# A strand edge and a nonpolar patch on GrpE

An exposed β-strand edge offers a binder backbone groups that need well-aligned hydrogen-bond partners, while a nonpolar patch needs side chains of matching shape. The site on GrpE, a nucleotide exchange factor from Actinomycetes, presented both, with charged residues close by. The chemical problem was to satisfy them together with an 82-residue minibinder.

Target sequence: MTGPGEPAAAGPGEIASTASEEPVGMGPAGTEFAGTESAGTGEVLRRLDELTDLFRRRLQDDRDKRRLIEKLDERLSQAESGPFRQYLHPFVNGLALVLDRLDRYAGPDPEFIASIRAELLQLLSLHGVTEVPVSGAFDPSRHEAVGVREAPGTPPGTVLEVYSRGLAHGPWVFRPARVVVSAAPPETREARP

Starting binder: MEVLKSTAEKDGDTVVVRWELKDDDTGEKFSAKFIRTKNEDTGEYEYRTKFKNEDGSFDTDISSEEYLKIFRMMMDEAEKLD

Backbone model:
């Protein structure tokens, strides 16, 4: 799409992005690029701005097409995110095993190992794969407990140690962080088979 | 939480405990699988736990308190096979 390259008549360019001086419908994709100016109407159309470059030319009618576009956007988002995360899952888990080896290293030159670990984590982060946070309270959706220990003076359910780091891509958890968690003061009842 | 069914198996140094559970408040059923393995290099035990809803999904809505209570109870159950 051409949008932005064509200066419009009046101010240079931002407007209309410009596809021509068509009414609102082609002020596309995003809703309030650059904030809410005195530009035209159609706040809903501005809402679509970030998708405009992808879908703008296919819009024909206003309201009925908005609902269809919202449905397609949902499907497109799932199609782009789900397969991507599923496809990368084995790679990320494999890299996590390498990180685990680096974390367990106890030989000479720990600073060299730490630098390699940091580089690997930075590479993962560039692709949106980040560490699961492990400070604070235990979170079953992002953590896996591998042990429970009494820790007087610590609220129950607090992460005490990290056995292995977790990795996530936004809300998608590739691997939970494996942690040791503080125990509640015991009023333990026996399990019943 | 109520344990409706419990099985436990030991194969060498690996213990697997499987529970079927029912939430007393909601009546929802789910299962928990607890695996204890021995790391041959260090001699220490390693633990894995997985919860599964009755429909087979893994996104169980369990509070952290209940998770940890169940984990501790299943760990104790595994120790009985030693």
């Amino acid at each position: 799409m051409t949008g932005p390259g064509e200066p419009a008549a009046a101010g240079p360019g931002e407007i209309a992005s410009t596809a021509s001086e068509e009414p609102v419908g082609m002020g596309p994709a995003g809703t309030e690029f650059a904030g809410t100016e005195s530009a035209g109407t159609g706040e809903v159309l501005r809402r679509l701005d970030e998708l405009t470059d992808l879908f703008r030319r296919r819009l024909q009618d206003d309201r009925d097409k908005r609902r269809l576009i919202e449905k397609l956007d949902e499907r497109l988002s799932q199609a782009e995110s789900g397969p991507f995360r599923q496809y990368l899952h084995p790679f990320v888990n494999g890299l996590a095993l390498v990180l685990d080896r680096l974390d367990r290293y106890a030989g000479p030159d720990p600073e060299f190992i730490a630098s390699i670990r940091a580089e690997l984590l930075q590479l993962l982060s560039l692709h949106g794969v980040t560490e699961v946070p492990v400070s604070g309270a235990f979170d079953p959706s992002r953590h896996e407990a591998v042990g429970v220990r009494e820790a007087p003076g610590t609220p129950p359910g607090t992460v005490l140690e990290v056995y292995s780091r977790g990795l996530a891509h936004g809300p998608w958890v590739f691997r939970p962080a494996r942690v040791v968690v503080s125990a509640a003061p015991p009023e333990t009842r026996e399990a019943r088979p | 939480m109520e344990v409706l069914k419990s099985t436990a198996e030991k194969d060498g140094d690996t213990v697997v405990v499987r529970w079927e559970l029912k939430d007393d408040d909601t009546g929802e059923k789910f299962s928990a699988k607890f695996i204890r393995t021995k790391n041959e290099d260090t001699g220490e035990y390693e633990y894995r736990t997985k919860f599964k809803n009755e429909d087979g999904s893994f996104d169980t809505d369990i509070s952290s308190e209940e998770y940890l209570k169940i984990f501790r109870m299943m760990m104790d159950e595994a120790e009985k096979l030693d």

Every structure and outcome described here was predicted by computation, and none was measured.

At the start, the binder's strand 4 lay along the target's E144 to V146 and reached its Y163 and R178. The binder's helix 1 covered the target's F138, P140, V181 and the stretch from A145 to V148. Each round applied one or more swaps to the parent, the best design up to that point. Swapped residues are always the binder's, and residues numbered above 82 are always the target's.

## Strand 4 and the adjoining loop

Round 1 combined T49S, F58R and R72E. On strand 4, T49 had made a backbone hydrogen bond to the target's E144. F58, in the loop, had no lasting contact, and R72, on helix 1, only grazed A183 and A184. The result was a predicted gain, and this design became the parent.

In a shifted pose, S49 kept the E144 bond and added one to the backbone of A145. R58 hydrogen-bonded to the backbone of V173, while E72 lay against V148 and formed a salt bridge with R189. Better polar pairing probably helped, but no single swap could take the credit.

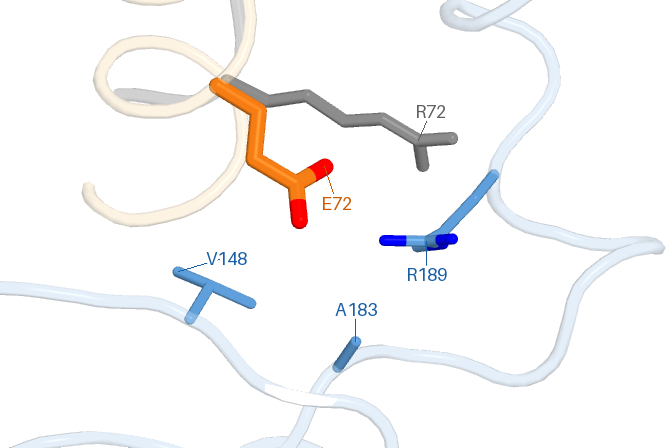
R72E near the target's V148, A183 and R189, with the old binder laid onto the new pose, the old side chain gray, the new one orange and target residues blue. Dashes in these pictures mark polar contacts in a single prediction; the text counts only contacts that most of the models share.

Round 2 tried R48G on strand 4. R48 had formed a salt bridge with the target's E144 while resting against the like-charged R178. The swap was predicted to be neutral, and the parent stayed. G48 only brushed A145, the binder's Y47 gained a backbone hydrogen bond to R178, and R58 lost its bond to V173. The arginine's attraction and repulsion may have roughly cancelled.

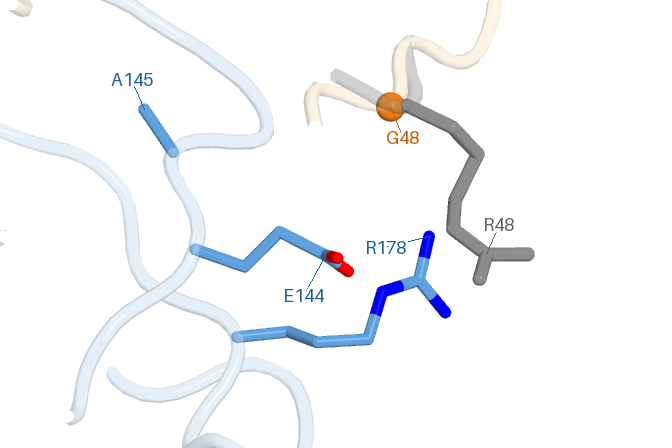
R48G beside the target's E144, A145 and R178.

In round 3, K50Y replaced a strand 4 lysine that had no persistent contact with the target. The variant was far less likely to bind, by the model, and was dropped. Y50 found no steady partner either, and the binder's R58 lost its bond to V173. The contacts did not explain so large a loss, though a bulky ring might have disturbed the neighboring loop.

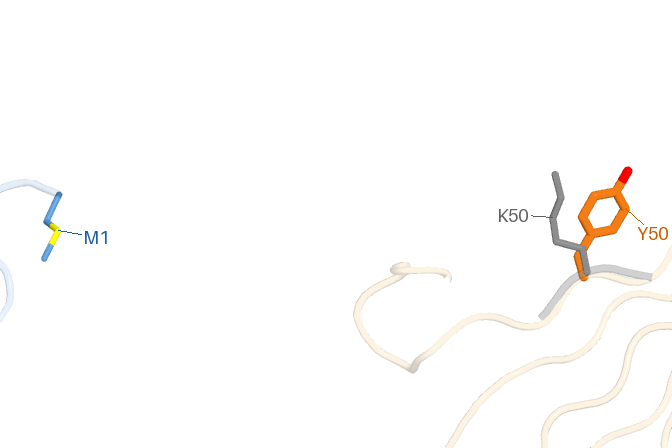
K50Y, shown with the target's M1.

Round 4 made R58L, removing the loop arginine that had bonded to the target's V173 backbone. This was inferior by the score and was not kept. L58 held no stable contact, and the bond from the binder's S49 to A145 also disappeared. A leucine side chain cannot donate hydrogen bonds, which likely made it a poor match for exposed backbone carbonyls.

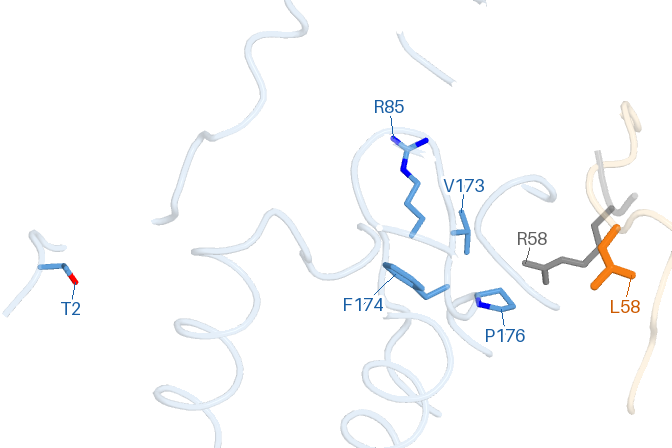
R58L with the target's T2, R85, V173, F174 and P176.

## Helix 1 and the aromatic side chains

Round 5 introduced E77Q at a helix 1 position that had made no regular contact with the target. The swap was predicted to be beneficial and was carried forward. Q77 also stayed clear of the target, so the interface offered no direct explanation. Removing a negative charge may have suited the binder's own helix or its overall electrostatics.

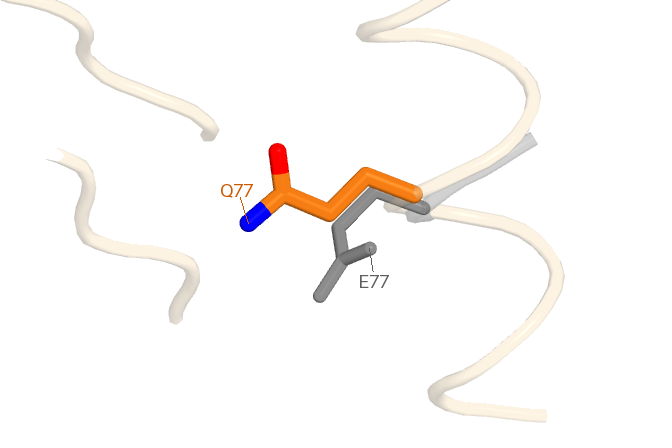
E77Q, with no target residue close enough to be drawn.

In round 6, Y47W replaced the strand 4 tyrosine that had rested on the target's V146. A large predicted loss followed, and the parent was retained. W47 still lay on V146, leaving the cause unclear from contacts alone. The larger indole may have fitted poorly between the binder's own structure and the target's strand.

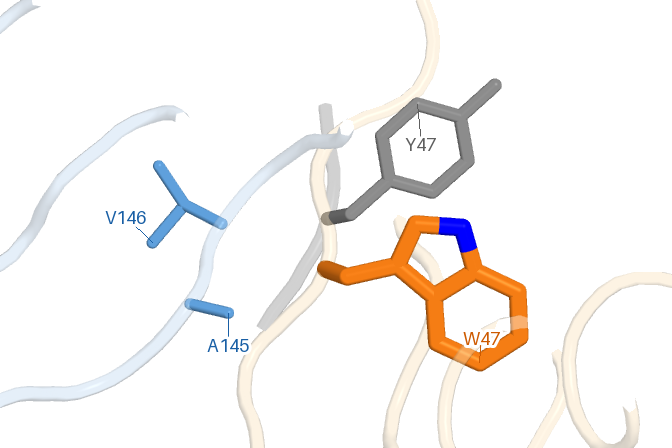
Y47W next to the target's A145 and V146.

Round 7 made Y67H on helix 1. Y67 had packed against the target's F138, P140 and A145 and hydrogen-bonded to the A145 backbone. The variant was far inferior by the score and was discarded.

H67 touched only P140. The binder's S64 traded its packing on F138 for a hydrogen bond to that residue's backbone, and R58 lost the contact it had in the parent with P176. Histidine was probably too short and polar to do both of tyrosine's jobs, covering nonpolar surface with a ring and reaching the backbone with a hydroxyl.

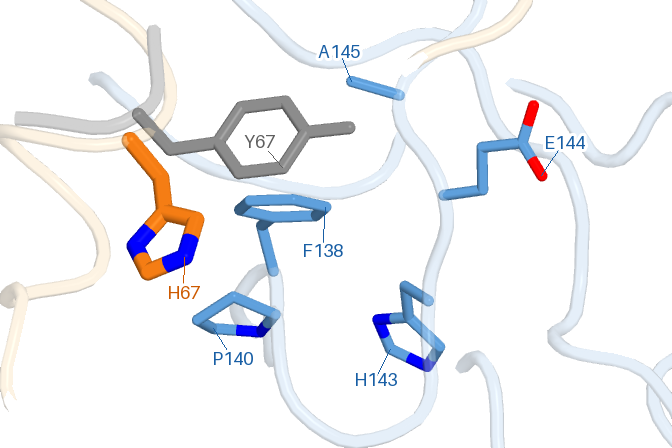
Y67H among the target's F138, P140, H143, E144 and A145.

Round 8 joined I62R, L68F and E72Q. The loop residue I62 had lightly touched the target's P140. On helix 1, L68 had sat against F138 and V181, and E72 against V148. Together the swaps were predicted to be strongly deleterious, and none was kept.

The pose moved, leaving R62 without a steady partner and Q72 just skimming A183. F68 lay on V181, S182 and A183, away from F138. The binder's S49 lost its bonds to both E144 and A145, and R58 left P176. A displaced helix may have pulled the strand out of alignment, although the blame could not be assigned to one swap.

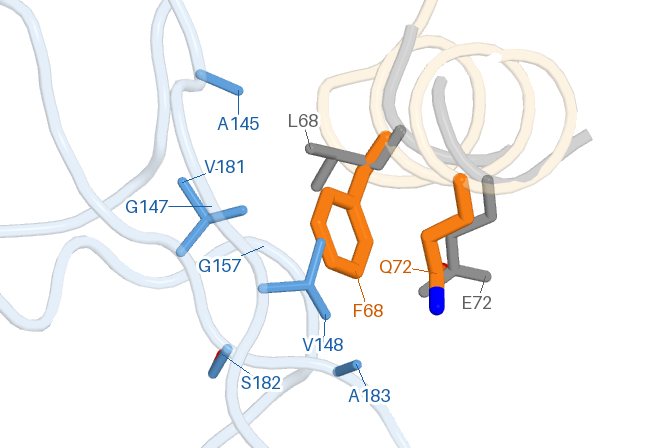
L68F and E72Q with the target's A145, G147, V148, G157, V181, S182 and A183.

Round 9 tested S64A, where the helix 1 serine had nestled against the target's F138 and P140. The model showed no appreciable change, so serine remained. A64 made the same contacts, suggesting that a small side chain sufficed and the hydroxyl added little.

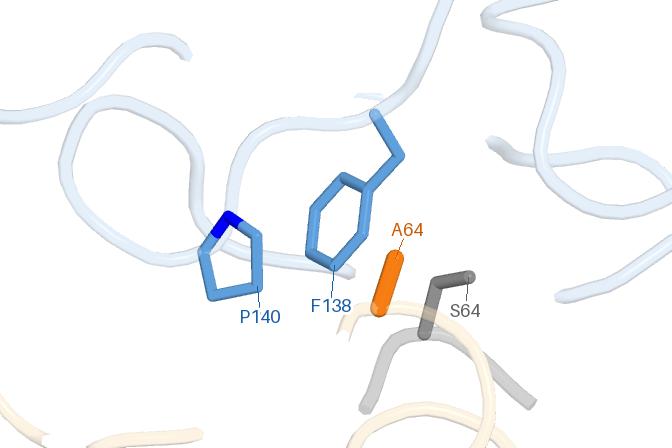
S64A against the target's F138 and P140.

## The loop between strand and helix

In round 10, D59H replaced a loop aspartate that had no consistent target contact. The design was more likely to bind, by the model, and became the parent. H59 made no steady contact itself, but its neighbors engaged the target: R58 hydrogen-bonded to the backbone of S141, T60 packed against S141, and I62 settled on P140. The effect appeared indirect, perhaps through a change in the loop's shape or the removal of a charge that had competed for R58.

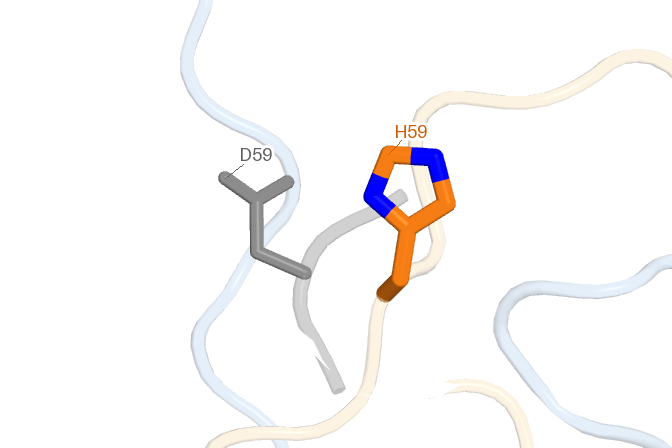
D59H, with the old binder laid onto the new pose and no target residue near enough to be drawn.

Round 11 made R58K. In this parent, R58 had bonded to the backbones of the target's P140 and S141. The swap brought a predicted loss and was set aside. The pose shifted, and K58 merely rested against S141. Since both lysine and leucine fell short, neither positive charge nor nonpolar bulk seemed sufficient. Arginine's longer reach and flat guanidinium group, able to donate hydrogen bonds in several directions, probably mattered.

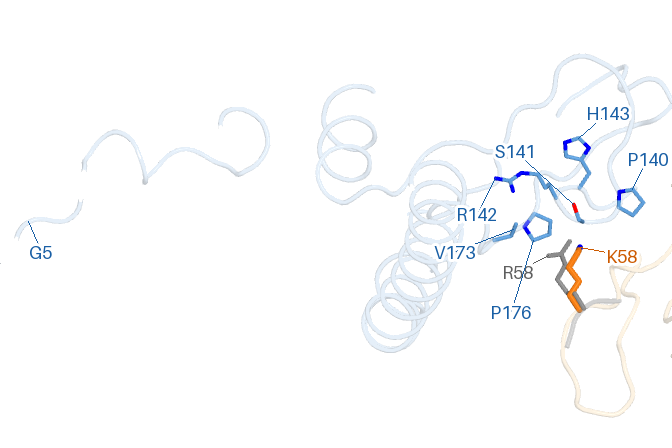
R58K with the target's G5, P140, S141, R142, H143, V173 and P176.

## Charged positions on strand and helix

Round 12 applied R48G to the current parent, in which R48 had packed against the target's E144 and R178, attracted by the first and repelled by the second. Again the predicted effect was neutral, and arginine stayed. G48 grazed A145, V146 and R178. The binder's S49 lost its backbone bond to E144, but K50 formed a salt bridge with that glutamate and may have compensated.

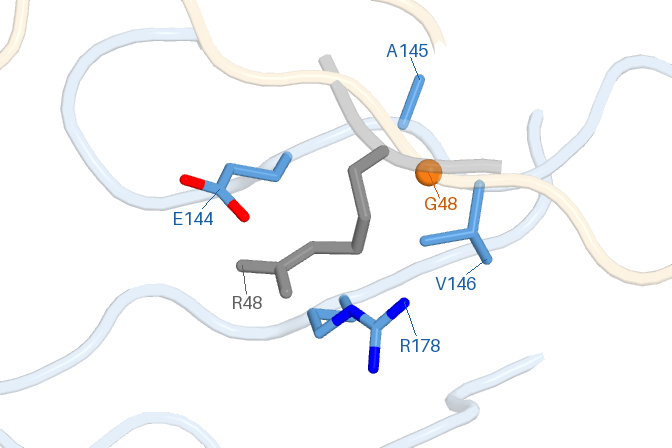
R48G near the target's E144, A145, V146 and R178.

In round 13, K69M replaced a helix 1 lysine that had leaned on the target's E190. The variant was level with the parent by the score and was not adopted. M69 had no lasting contact. In an altered pose, the binder's T26 met the target's R67, and the binder's E28 formed a salt bridge with the target's K71. These new contacts gave no net advantage, and the E190 contact appeared dispensable.

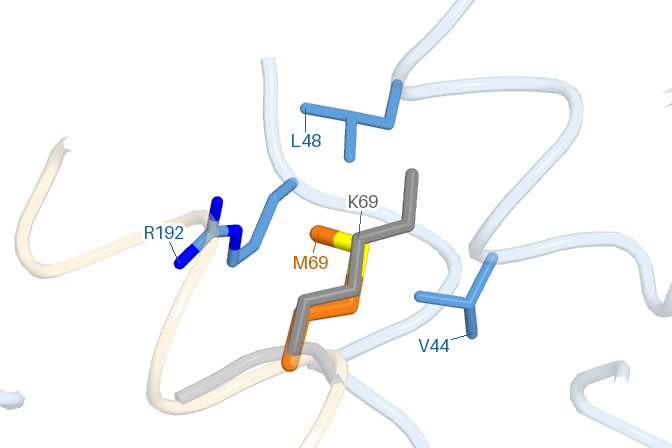
K69M with the target's V44, L48 and R192, the old binder laid onto the new pose.

Round 14 tried K69H on the same lysine beside the target's E190. Binding was about as likely as before, by the model, and the parent stood. H69 packed against R192 and hydrogen-bonded to it. With lysine, methionine and histidine all comparable, this position probably contributed little.

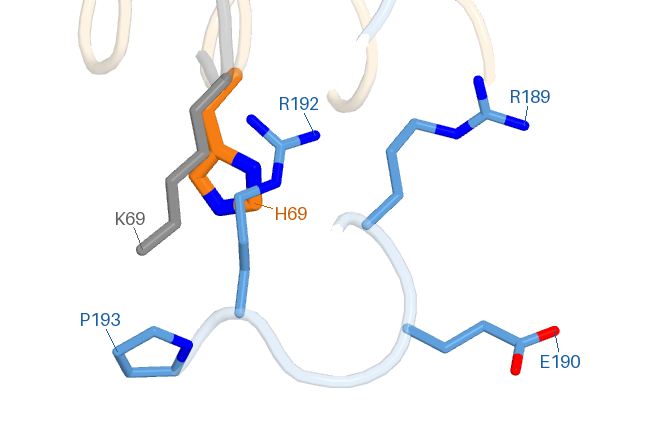
K69H beside the target's R189, E190, R192 and P193.

Round 15 reversed a charge with R48E, replacing the arginine that had paired with the target's E144 next to R178. The swap was predicted to be neutral and was not kept. E48 only brushed A145 and R178, forming no salt bridge. As in round 12, the binder's K50 paired with E144 while S49 lost its backbone bond. Tolerance of arginine, glycine and glutamate suggested that no particular charge was needed here.

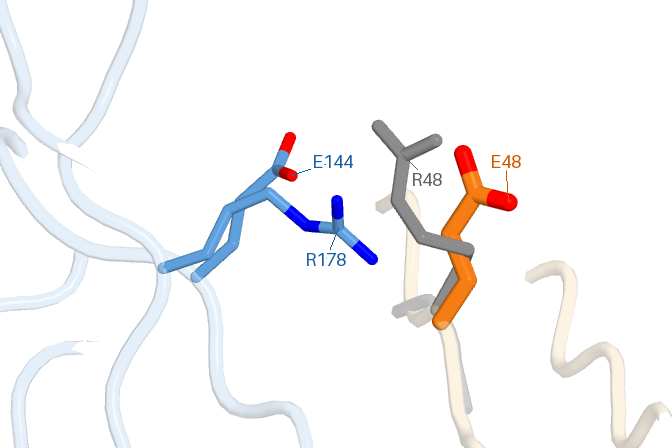
R48E with the target's E144 and R178.

## The interface as a whole

The best design came from round 10 and carried T49S, F58R, D59H, R72E and E77Q. It was far superior to the start by the score, and its interface was predicted with confidence.

Final binder: MEVLKSTAEKDGDTVVVRWELKDDDTGEKFSAKFIRTKNEDTGEYEYRSKFKNEDGSRHTDISSEEYLKIFEMMMDQAEKLD

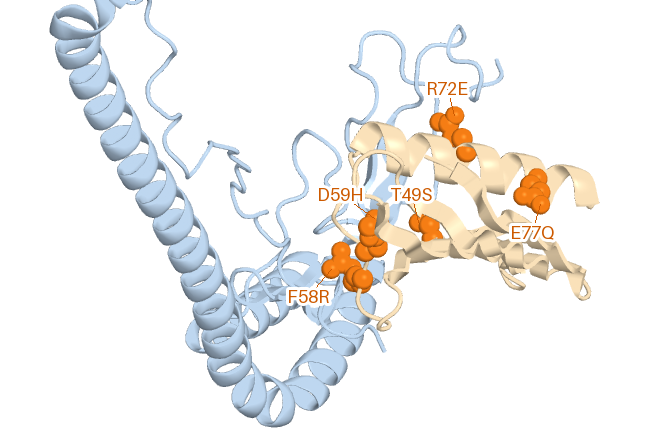
The final complex, with the target pale blue, the binder pale orange and side chains that differ from the start as orange spheres.

The predictions favored a binder that paired with the strand edge while covering the nonpolar patch. On strand 4, tyrosine at 47 lay on the target's V146, and serine at 49 bonded to E144 and A145. In the loop, arginine at 58 reached the target's backbone at P140 and S141. On helix 1, tyrosine at 67 supplied both packing and a hydrogen bond, alongside a small residue at 64. The binder's E46, L68, F71 and E72 also made contacts, but none was varied alone.

Positions 48 and 69 tolerated the varied chemistry tried, while histidine at 59 and glutamine at 77 were favored without steadily touching the target. The predictions argued against tryptophan at 47, tyrosine at 50, leucine or lysine at 58, histidine at 67, and the combination of I62R, L68F and E72Q.